Editing a minibinder against a DUF1801 domain-containing protein

The target is a DUF1801 domain-containing protein from Pyruvatibacter mobilis.

Target sequence: MAGKVRQQGKATAGNGAACQRAIDVICGLIREEAALLPETGGLEETRKWGQLAFLPRNKCVGTTLRVAVASETPPRVGLYVHCQTSLIATCRDLFGGRLTYEGTRAVVFDAGKPLPVDELRHISRMALTYHIAKKRLSAKSQ

Starting binder: NKSKEILEYLYKNLKSEPSAGYLAYQAIKMVDRRPEYKELKKKVIRVYMEIFPSAKSLERILKKLD

Here is the predicted structure of the unmutated complex.
Amino acid sequence: MAGKVRQQGKATAGNGAACQRAIDVICGLIREEAALLPETGGLEETRKWGQLAFLPRNKCVGTTLRVAVASETPPRVGLYVHCQTSLIATCRDLFGGRLTYEGTRAVVFDAGKPLPVDELRHISRMALTYHIAKKRLSAKSQ
Amino acid sequence: NKSKEILEYLYKNLKSEPSAGYLAYQAIKMVDRRPEYKELKKKVIRVYMEIFPSAKSLERILKKLD
């Protein structure tokens, strides 16, 4: 009697599980990008109001990323940035209608669909180097 | 001529500069539409797209610079 493990078992765990899987993927991508960026001094991971936040330890290098459930029905997860940055405006220019945005603070993803890994890495790198990138532009010829 | 200096810096350093994503995109957006910068801007955009596959929208900009 061969038992067949049903994949629907995880799907019936509901939209909360889908959101958590999406959060885990996004957080993994953020950690991978930070590992390629020694200027950050590594990441500080903290929770603020129940949201997971990633901040470069060298605070003059980049800006904070936050990852949280945006809704469970439908299952959506948000990648949040400081609203005073130009990061979301840059994302709108780069990615257009391929992604969904909230104001100047967030990109929102459907947790029930494959995540756009290339865009997530790109956004993470931009956020994690936000301040040092601007400093390097202003640093002219020495 | 700050636009030219920024583009030359990016063209030389973009592949080796980990902070390049935001920096390069902002510089591409800042560059004047003047004809003398078109070829350098196209070179920078091509390198940027090699590094960031997600920047497909820049292909449209690249075509319009011709």

All structures and binding effects here are computed rather than measured, and they may be mistaken.

1. The first variant changes the binder's glutamate 17 to asparagine and phenylalanine 52 to tyrosine. Glu17 forms a salt bridge with target Arg136, and Phe52 rests against target His122 and Arg125. Predicted affinity is lower than that of the starting binder, which remains the working design. No reliable bound structure emerges; losing the charge pair may hurt, but either loop edit could be responsible.

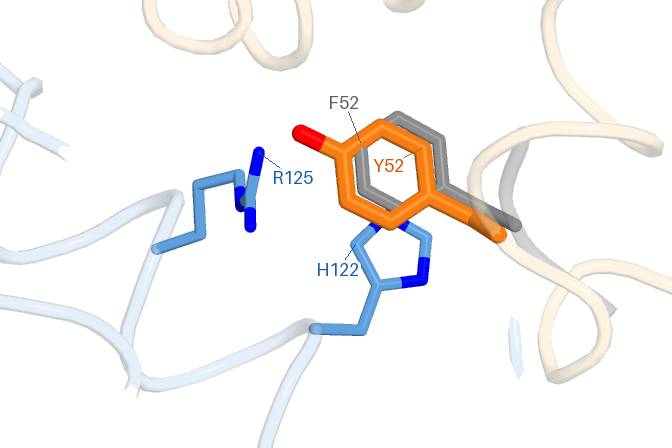
Phenylalanine 52 to tyrosine, with the old side chain gray, the new one orange, and target His122 and Arg125 blue. Dashes in these pictures mark polar contacts in a single prediction; a bond that most other predictions lack is treated as absent in the text.

2. In binder helix 2, this variant changes tyrosine 22 to tryptophan and tyrosine 25 to glutamine. Tyr22 hydrogen-bonds to target Ser86 amid Met126, Tyr130, Ala133 and Lys134, while Tyr25 covers target Thr90, Asp93 and Leu94. Judged against the working design, the predicted hold is far looser. The binder's placement becomes uncertain. Tryptophan may be too bulky for its site, and glutamine may cover the target less well than a ring.

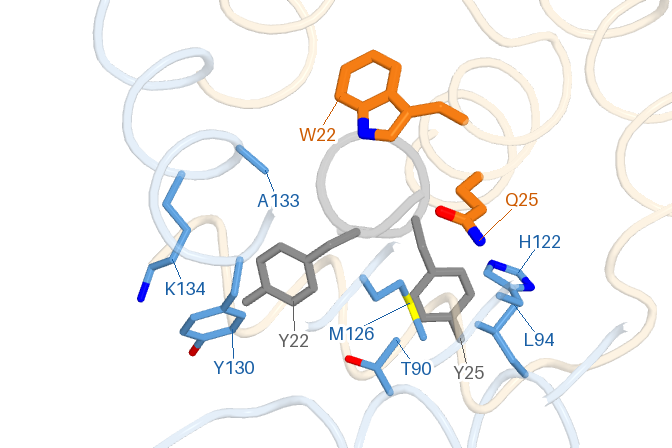
Tyrosine 22 to tryptophan and tyrosine 25 to glutamine, laid onto the earlier pose near target Thr90, Leu94, Met126 and Tyr130.

3. The binder edits are glutamate 17 to tyrosine and glutamine 26 to leucine. Glu17 pairs with target Arg136, and Gln26, in helix 2, hydrogen-bonds to target Thr90. The variant gains a great deal of predicted affinity and becomes the working design. Leu26 settles against target Ala133, Lys134 and Leu137, while binder Tyr17 finds no lasting partner. Binder Tyr22 adds hydrogen bonds to target Thr90 and Thr129, and binder Pro18 trades target Leu37 for Arg125. Leucine plausibly suits this largely nonpolar patch, though the two edits cannot be separated.

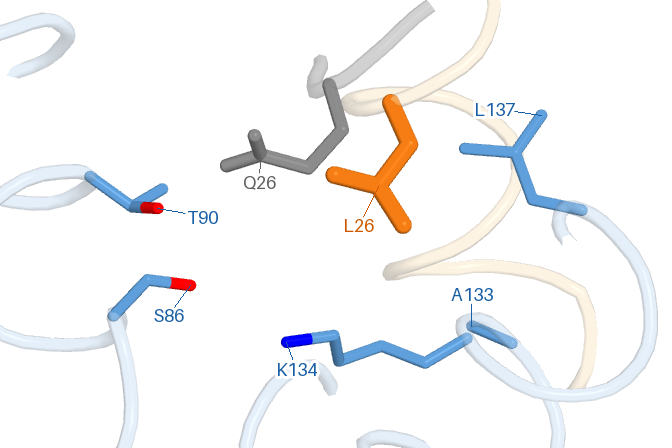
Glutamine 26 to leucine, with target Thr90, Ala133, Lys134 and Leu137.

4. This variant changes binder serine 19 to arginine, isoleucine 51 to phenylalanine and phenylalanine 52 to valine. Ser19 hydrogen-bonds to target Glu39, Ile51 grazes target Asp118 and Arg125, and Phe52 lies against target Arg121, His122 and Arg125. Per the model, binding moves sharply downward. Arg19 reaches target Leu36, Leu37 and Arg125, Phe51 makes only glancing contact, and Val52 meets target Phe95 and His122. Putting a positive charge beside that arginine, or removing the ring at 52, could explain the drop.

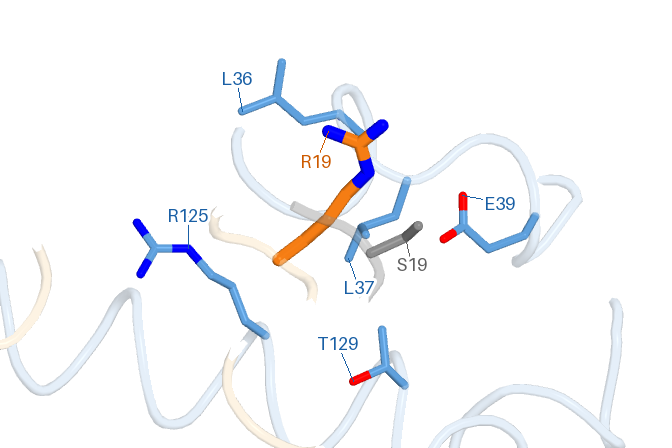
Serine 19 to arginine, with target Leu36, Leu37, Glu39 and Arg125.

5. Next come binder tyrosine 9 to phenylalanine and tyrosine 25 to leucine. Tyr9 brushes target Arg136, while Tyr25 covers target Thr90 and Leu94 and hydrogen-bonds to Asp93. After these edits, the binder is predicted to hold on far more loosely than the working design does. There is no dependable structure to inspect, but position 25 is the likelier cause, since leucine offers neither a flat ring nor a hydroxyl.

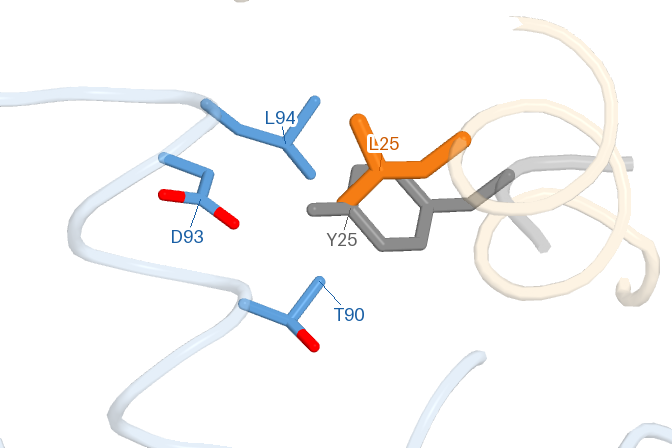
Tyrosine 25 to leucine, with target Thr90, Asp93 and Leu94.

6. The binder edits are lysine 2 to arginine, methionine 30 to phenylalanine and phenylalanine 52 to tyrosine. Lys2 meets target Lys140, Met30 skims target Leu137, and Phe52 contacts target Arg121, His122 and Arg125. Computed affinity appears much lower than the working design's. Arg2 and Phe30 behave like their predecessors. Tyr52 hydrogen-bonds to target Arg125 but leaves Arg121, and binder Tyr22 loses its bonds to target Thr90 and Thr129. Together with variant 1, this hints that a hydroxyl at 52 is unwelcome, though neither isolates it.

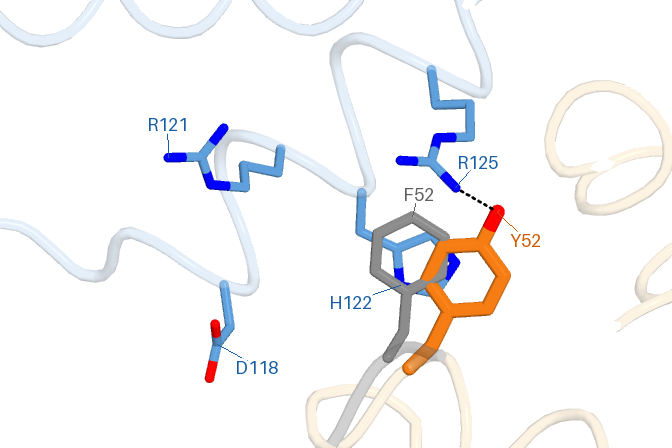
Phenylalanine 52 to tyrosine, with target Arg121, His122 and Arg125.

7. This variant changes binder glycine 21 to histidine, lysine 29 to methionine and lysine 64 to glutamate. Gly21 scarcely reaches target Arg125 and Thr129, Lys29 forms a salt bridge with target Asp93, and Lys64 has no consistent target contact. Against the working design, the modelled hold is firmer, and all three edits carry forward. His21 now leans on target Arg125, Met29 only grazes target Asp93, and Glu64 stays uninvolved. Filling the space beside glycine may outweigh losing both the salt bridge and binder Tyr22's bonds to target Thr90 and Thr129.

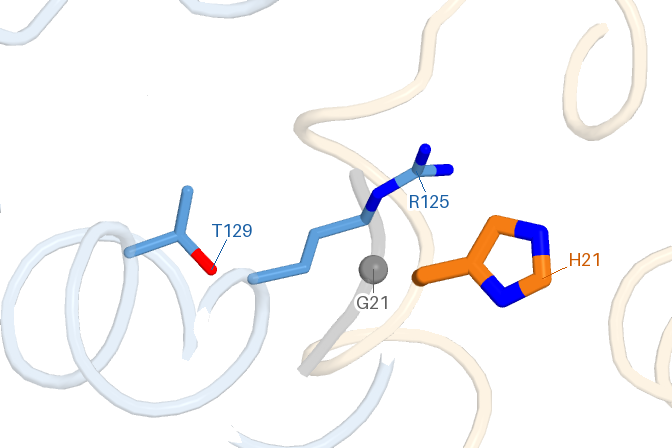
Glycine 21 to histidine, with target Arg125 and Thr129.

8. Here the binder edits are lysine 2 to glutamine and serine 57 to tyrosine. Lys2 lightly touches target Lys140 and Gln142, and Ser57, in helix 4, hydrogen-bonds to the backbone of target Leu94. The variant suffers a large loss of predicted affinity. Its bound position is unresolved, but a tyrosine ring probably fits poorly where serine approaches the target's backbone so closely.

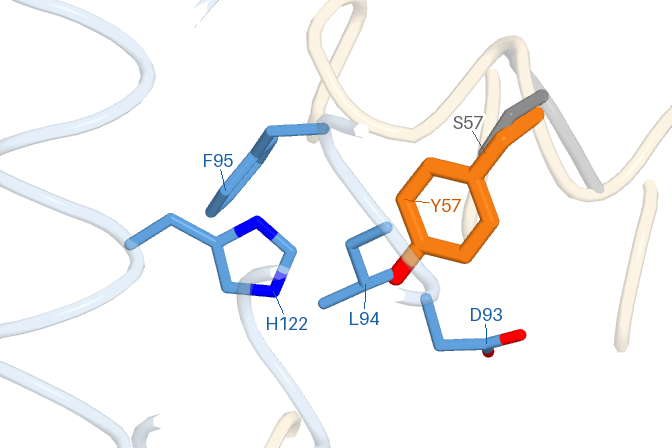
Serine 57 to tyrosine, laid onto the earlier pose near target Asp93, Leu94, Phe95 and His122.

9. This variant changes binder alanine 20 to leucine, in helix 2, and tyrosine 37 to asparagine, in helix 3. Neither old residue touches the target consistently. Per the model, binding moves upward, making this the working design. Leu20 just reaches target Arg136, and Asn37 stays out of contact. Binder Pro18 and Phe52 let go of target Leu36 and Arg121, respectively. These contacts do not explain the gain.

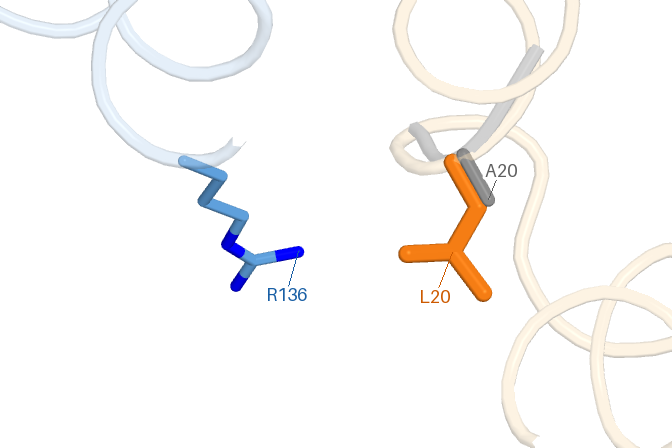
Alanine 20 to leucine, with target Arg136.

10. The binder edits are leucine 20 to isoleucine, tyrosine 25 to phenylalanine and serine 54 to glutamate. Leu20 brushes target Arg136, and Tyr25 hydrogen-bonds to target Asp93. Ser54, in a loop, nestles against target Phe95, Asp118 and Glu119 and bonds to Arg98 and His122. After the edits, the binder is expected to hold on much more loosely. Ile20 changes little, while Phe25 keeps its packing without the hydrogen bond. Glu54 retains serine's partners but brings negative charge close to target Asp118, and binder Ser57 loses its bond to target Leu94. Repulsion and lost bonds may both contribute.

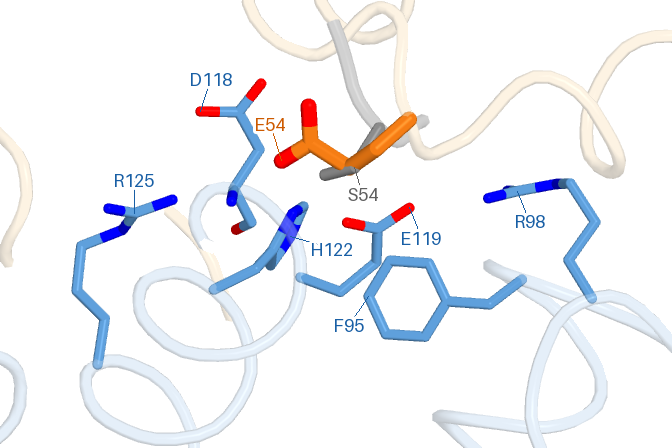
Serine 54 to glutamate, with target Phe95, Arg98, Asp118, Glu119 and His122.

11. In binder helix 2, the edits are proline 18 to methionine and leucine 26 to glutamine. Pro18 touches target Arg125, and Leu26 sits on target Ala133, Lys134 and Leu137. Compared with the working design's, predicted affinity is far lower. Met18 keeps target Arg125 and adds Leu37, but Gln26 makes no lasting contact. This supports a role for nonpolar packing at 26, although losing proline could also matter.

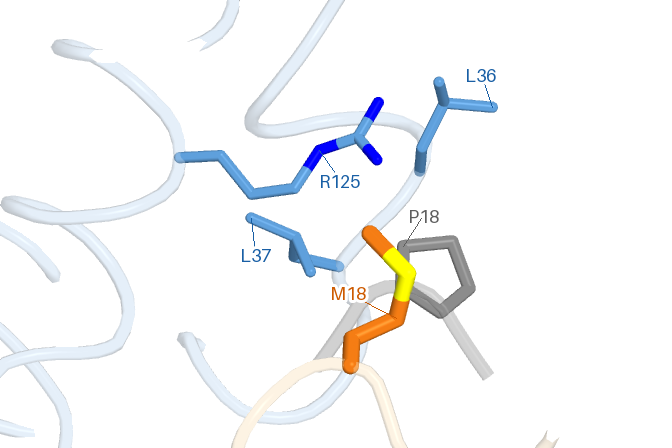
Proline 18 to methionine, with target Leu36, Leu37 and Arg125.

12. The same binder positions change again, proline 18 to lysine and leucine 26 to isoleucine, replacing the residues that meet target Arg125 and the patch around Ala133. Judged against the working design, the computed hold is far looser. No trustworthy arrangement is found. Lysine might repel the target's arginine, and isoleucine, which branches nearer the backbone, might not reproduce leucine's fit.

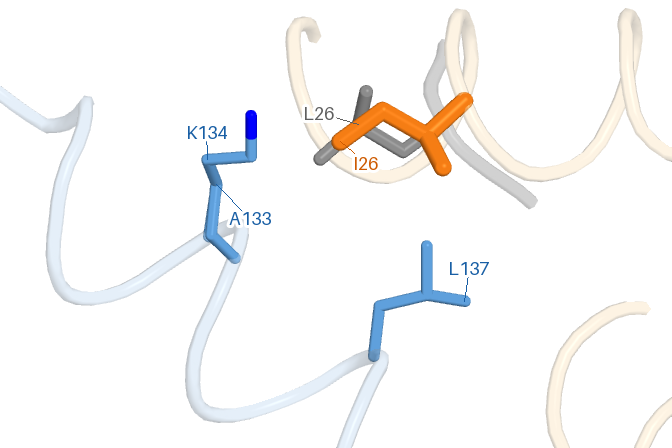
Leucine 26 to isoleucine, with target Ala133, Lys134 and Leu137.

13. This variant changes binder isoleucine 6 to glutamine and methionine 30 to serine. Ile6, in helix 1, contacts target Lys140, and Met30, in a loop, contacts target Leu137. The variant roughly keeps its predicted affinity, and the working design stays unchanged. Gln6 only skims target Arg136 and Leu137, while Ser30 drops out of steady contact, suggesting that the original contacts contribute little.

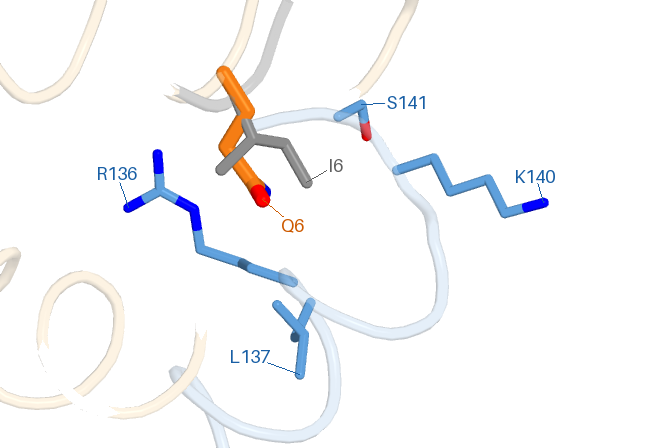
Isoleucine 6 to glutamine, with target Arg136, Leu137 and Lys140.

14. Next are binder alanine 55 to serine and arginine 60 to phenylalanine. Ala55 grazes target Leu94 and His122, and Arg60, in helix 4, forms a salt bridge with target Asp93. Modelled binding moves steeply downward. The binder shifts on the target: Ser55 brushes target Asp118, Phe60 finds no steady partner, and binder Ser54 loses target Phe95, Arg98 and Asp118. The salt bridge may help position this region, or the loop may need alanine.

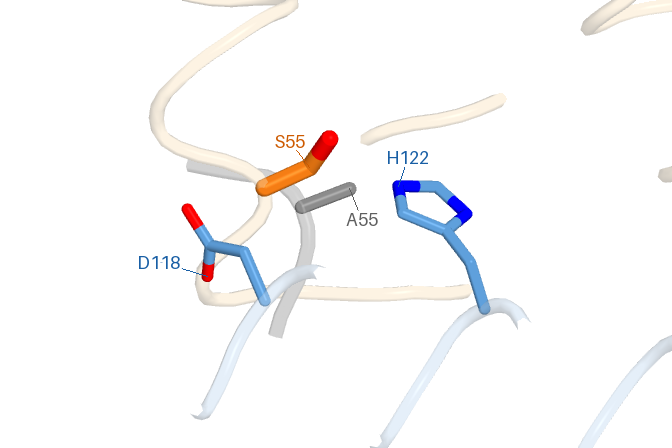
Alanine 55 to serine near target Asp118 and His122, with the old binder laid onto the new pose.

15. The binder edits are leucine 23 to phenylalanine and isoleucine 51 to glutamate. Leu23 lies on target Ala133, Arg136 and Leu137, and Ile51 just reaches target Arg125. Afterward, the binder is predicted to hold on about as tightly as the working design, so neither edit is kept. Phe23 retains leucine's partners, and Glu51 forms salt bridges with target Arg121 and Arg125, but binder Leu26 loses target Leu137. Gains and losses may cancel, and charge pairs exposed to water often add little.

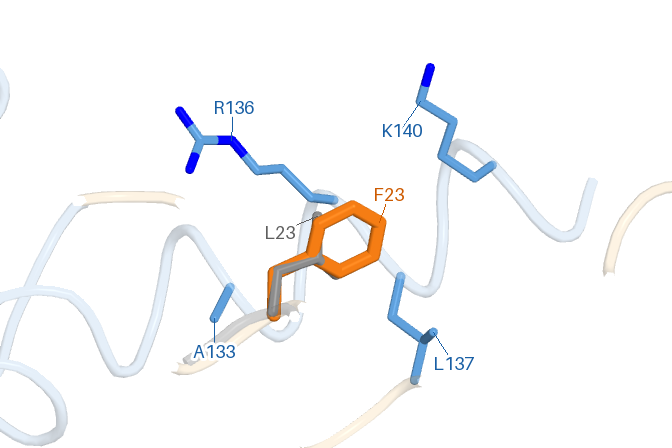
Leucine 23 to phenylalanine, with target Ala133, Arg136 and Leu137.

16. This variant changes binder alanine 55 to isoleucine and serine 57 to threonine. Ala55 lightly touches target Leu94 and His122, and Ser57 bonds to that leucine's backbone. Computed affinity appears far below the working design's. Ile55 presses on target Leu94, Thr57 bonds to the backbone of target Asp93 instead, and binder Ser54 loses its packing against target Phe95, Asp118 and Glu119. The added bulk may lever the loop out of its seat.

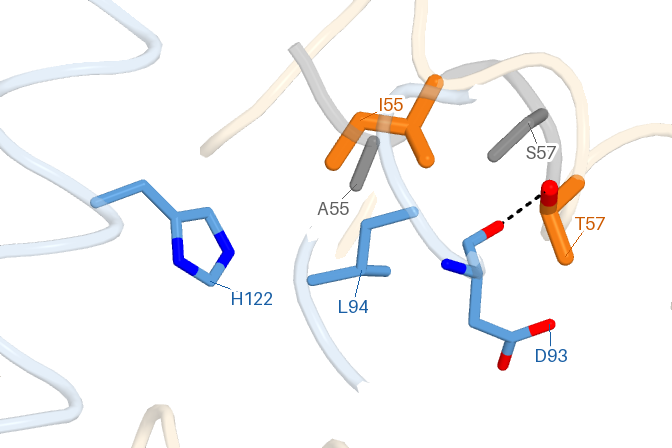
Serine 57 to threonine and alanine 55 to isoleucine, with target Asp93, Leu94 and His122.

17. The binder edits are proline 18 to glutamate, tyrosine 22 to phenylalanine and leucine 23 to isoleucine. Pro18 meets target Arg125, Tyr22 hydrogen-bonds to target Ser86, and Leu23 covers target Ala133, Arg136 and Leu137. Per the model, binding moves far downward. Glu18 touches the same arginine without forming a salt bridge, Phe22 stays packed but cannot make the hydrogen bond, and Ile23 loses target Leu137. Binder Ser54 also loses its bond to target His122. These modest losses may add up.

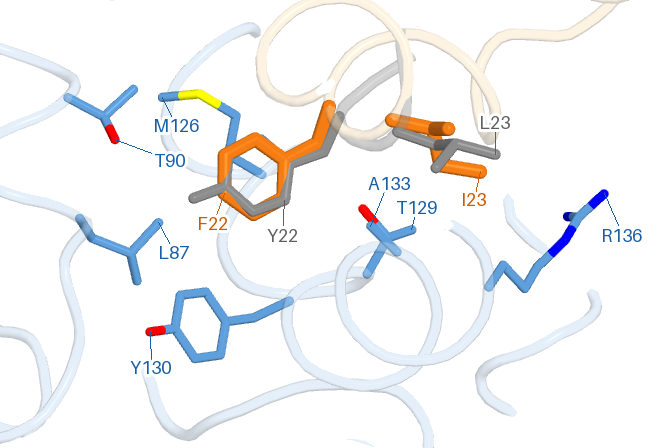
Tyrosine 22 to phenylalanine and leucine 23 to isoleucine, with target Met126, Tyr130, Ala133 and Arg136.

18. This variant changes binder lysine 2 to methionine and tyrosine 22 to isoleucine. Lys2 contacts target Lys140 and Gln142, while Tyr22 bonds to target Ser86 and sits among Met126, Tyr130 and Ala133. Against the working design, the predicted hold is much looser. The binder cannot be placed reliably. Isoleucine probably leaves tyrosine's site underfilled and offers no hydroxyl, though the other edit may contribute.

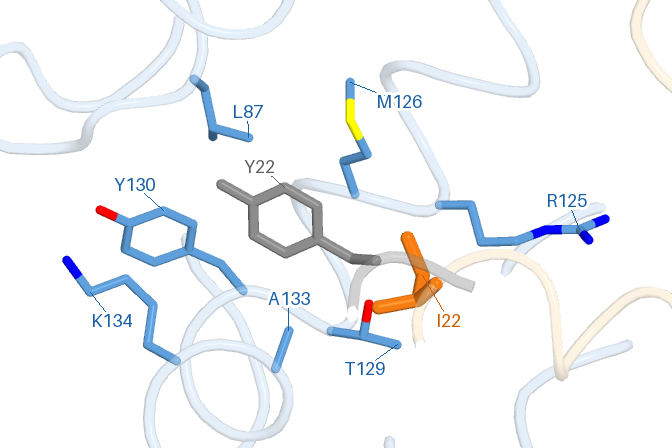
Tyrosine 22 to isoleucine, with target Met126, Thr129, Tyr130 and Ala133.

The best design overall is variant 9, predicted to bind far better than the start, with a confidently modelled interface. It carries glutamate 17 to tyrosine, alanine 20 to leucine, glycine 21 to histidine, glutamine 26 to leucine, lysine 29 to methionine, tyrosine 37 to asparagine and lysine 64 to glutamate.

Final binder: NKSKEILEYLYKNLKSYPSLHYLAYLAIMMVDRRPENKELKKKVIRVYMEIFPSAKSLERILKELD

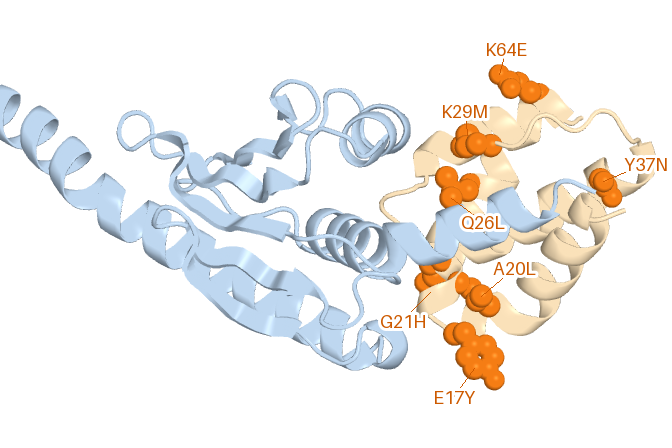
The final complex, with the target pale blue, the binder pale orange and side chains that differ from the start as orange spheres.

What does this target want? Every variant combines edits, so preferences at single positions are inferences. The predictions favor a binder whose helix 2 carries tyrosines at 22 and 25, with rings for packing and hydroxyls for target Ser86 and Asp93. They favor nonpolar side chains over target Ala133 and Leu137: leucine at 26, and leucine or phenylalanine at 23. Around target Arg125, they favor binder Pro18, His21 and Phe52, with binder Tyr48 bonding to nearby target His122.

Farther along the binder, the predictions favor small residues at 54, 55 and 57, which let it sit close to target Leu94, Phe95 and Asp118, and an arginine at 60 to pair with target Asp93. Binder positions 6 and 30 appear tolerant of polar replacements. The predictions argue against replacing either central tyrosine, adding bulk at 55 or 57, or placing like charges beside target Asp118 or Arg125.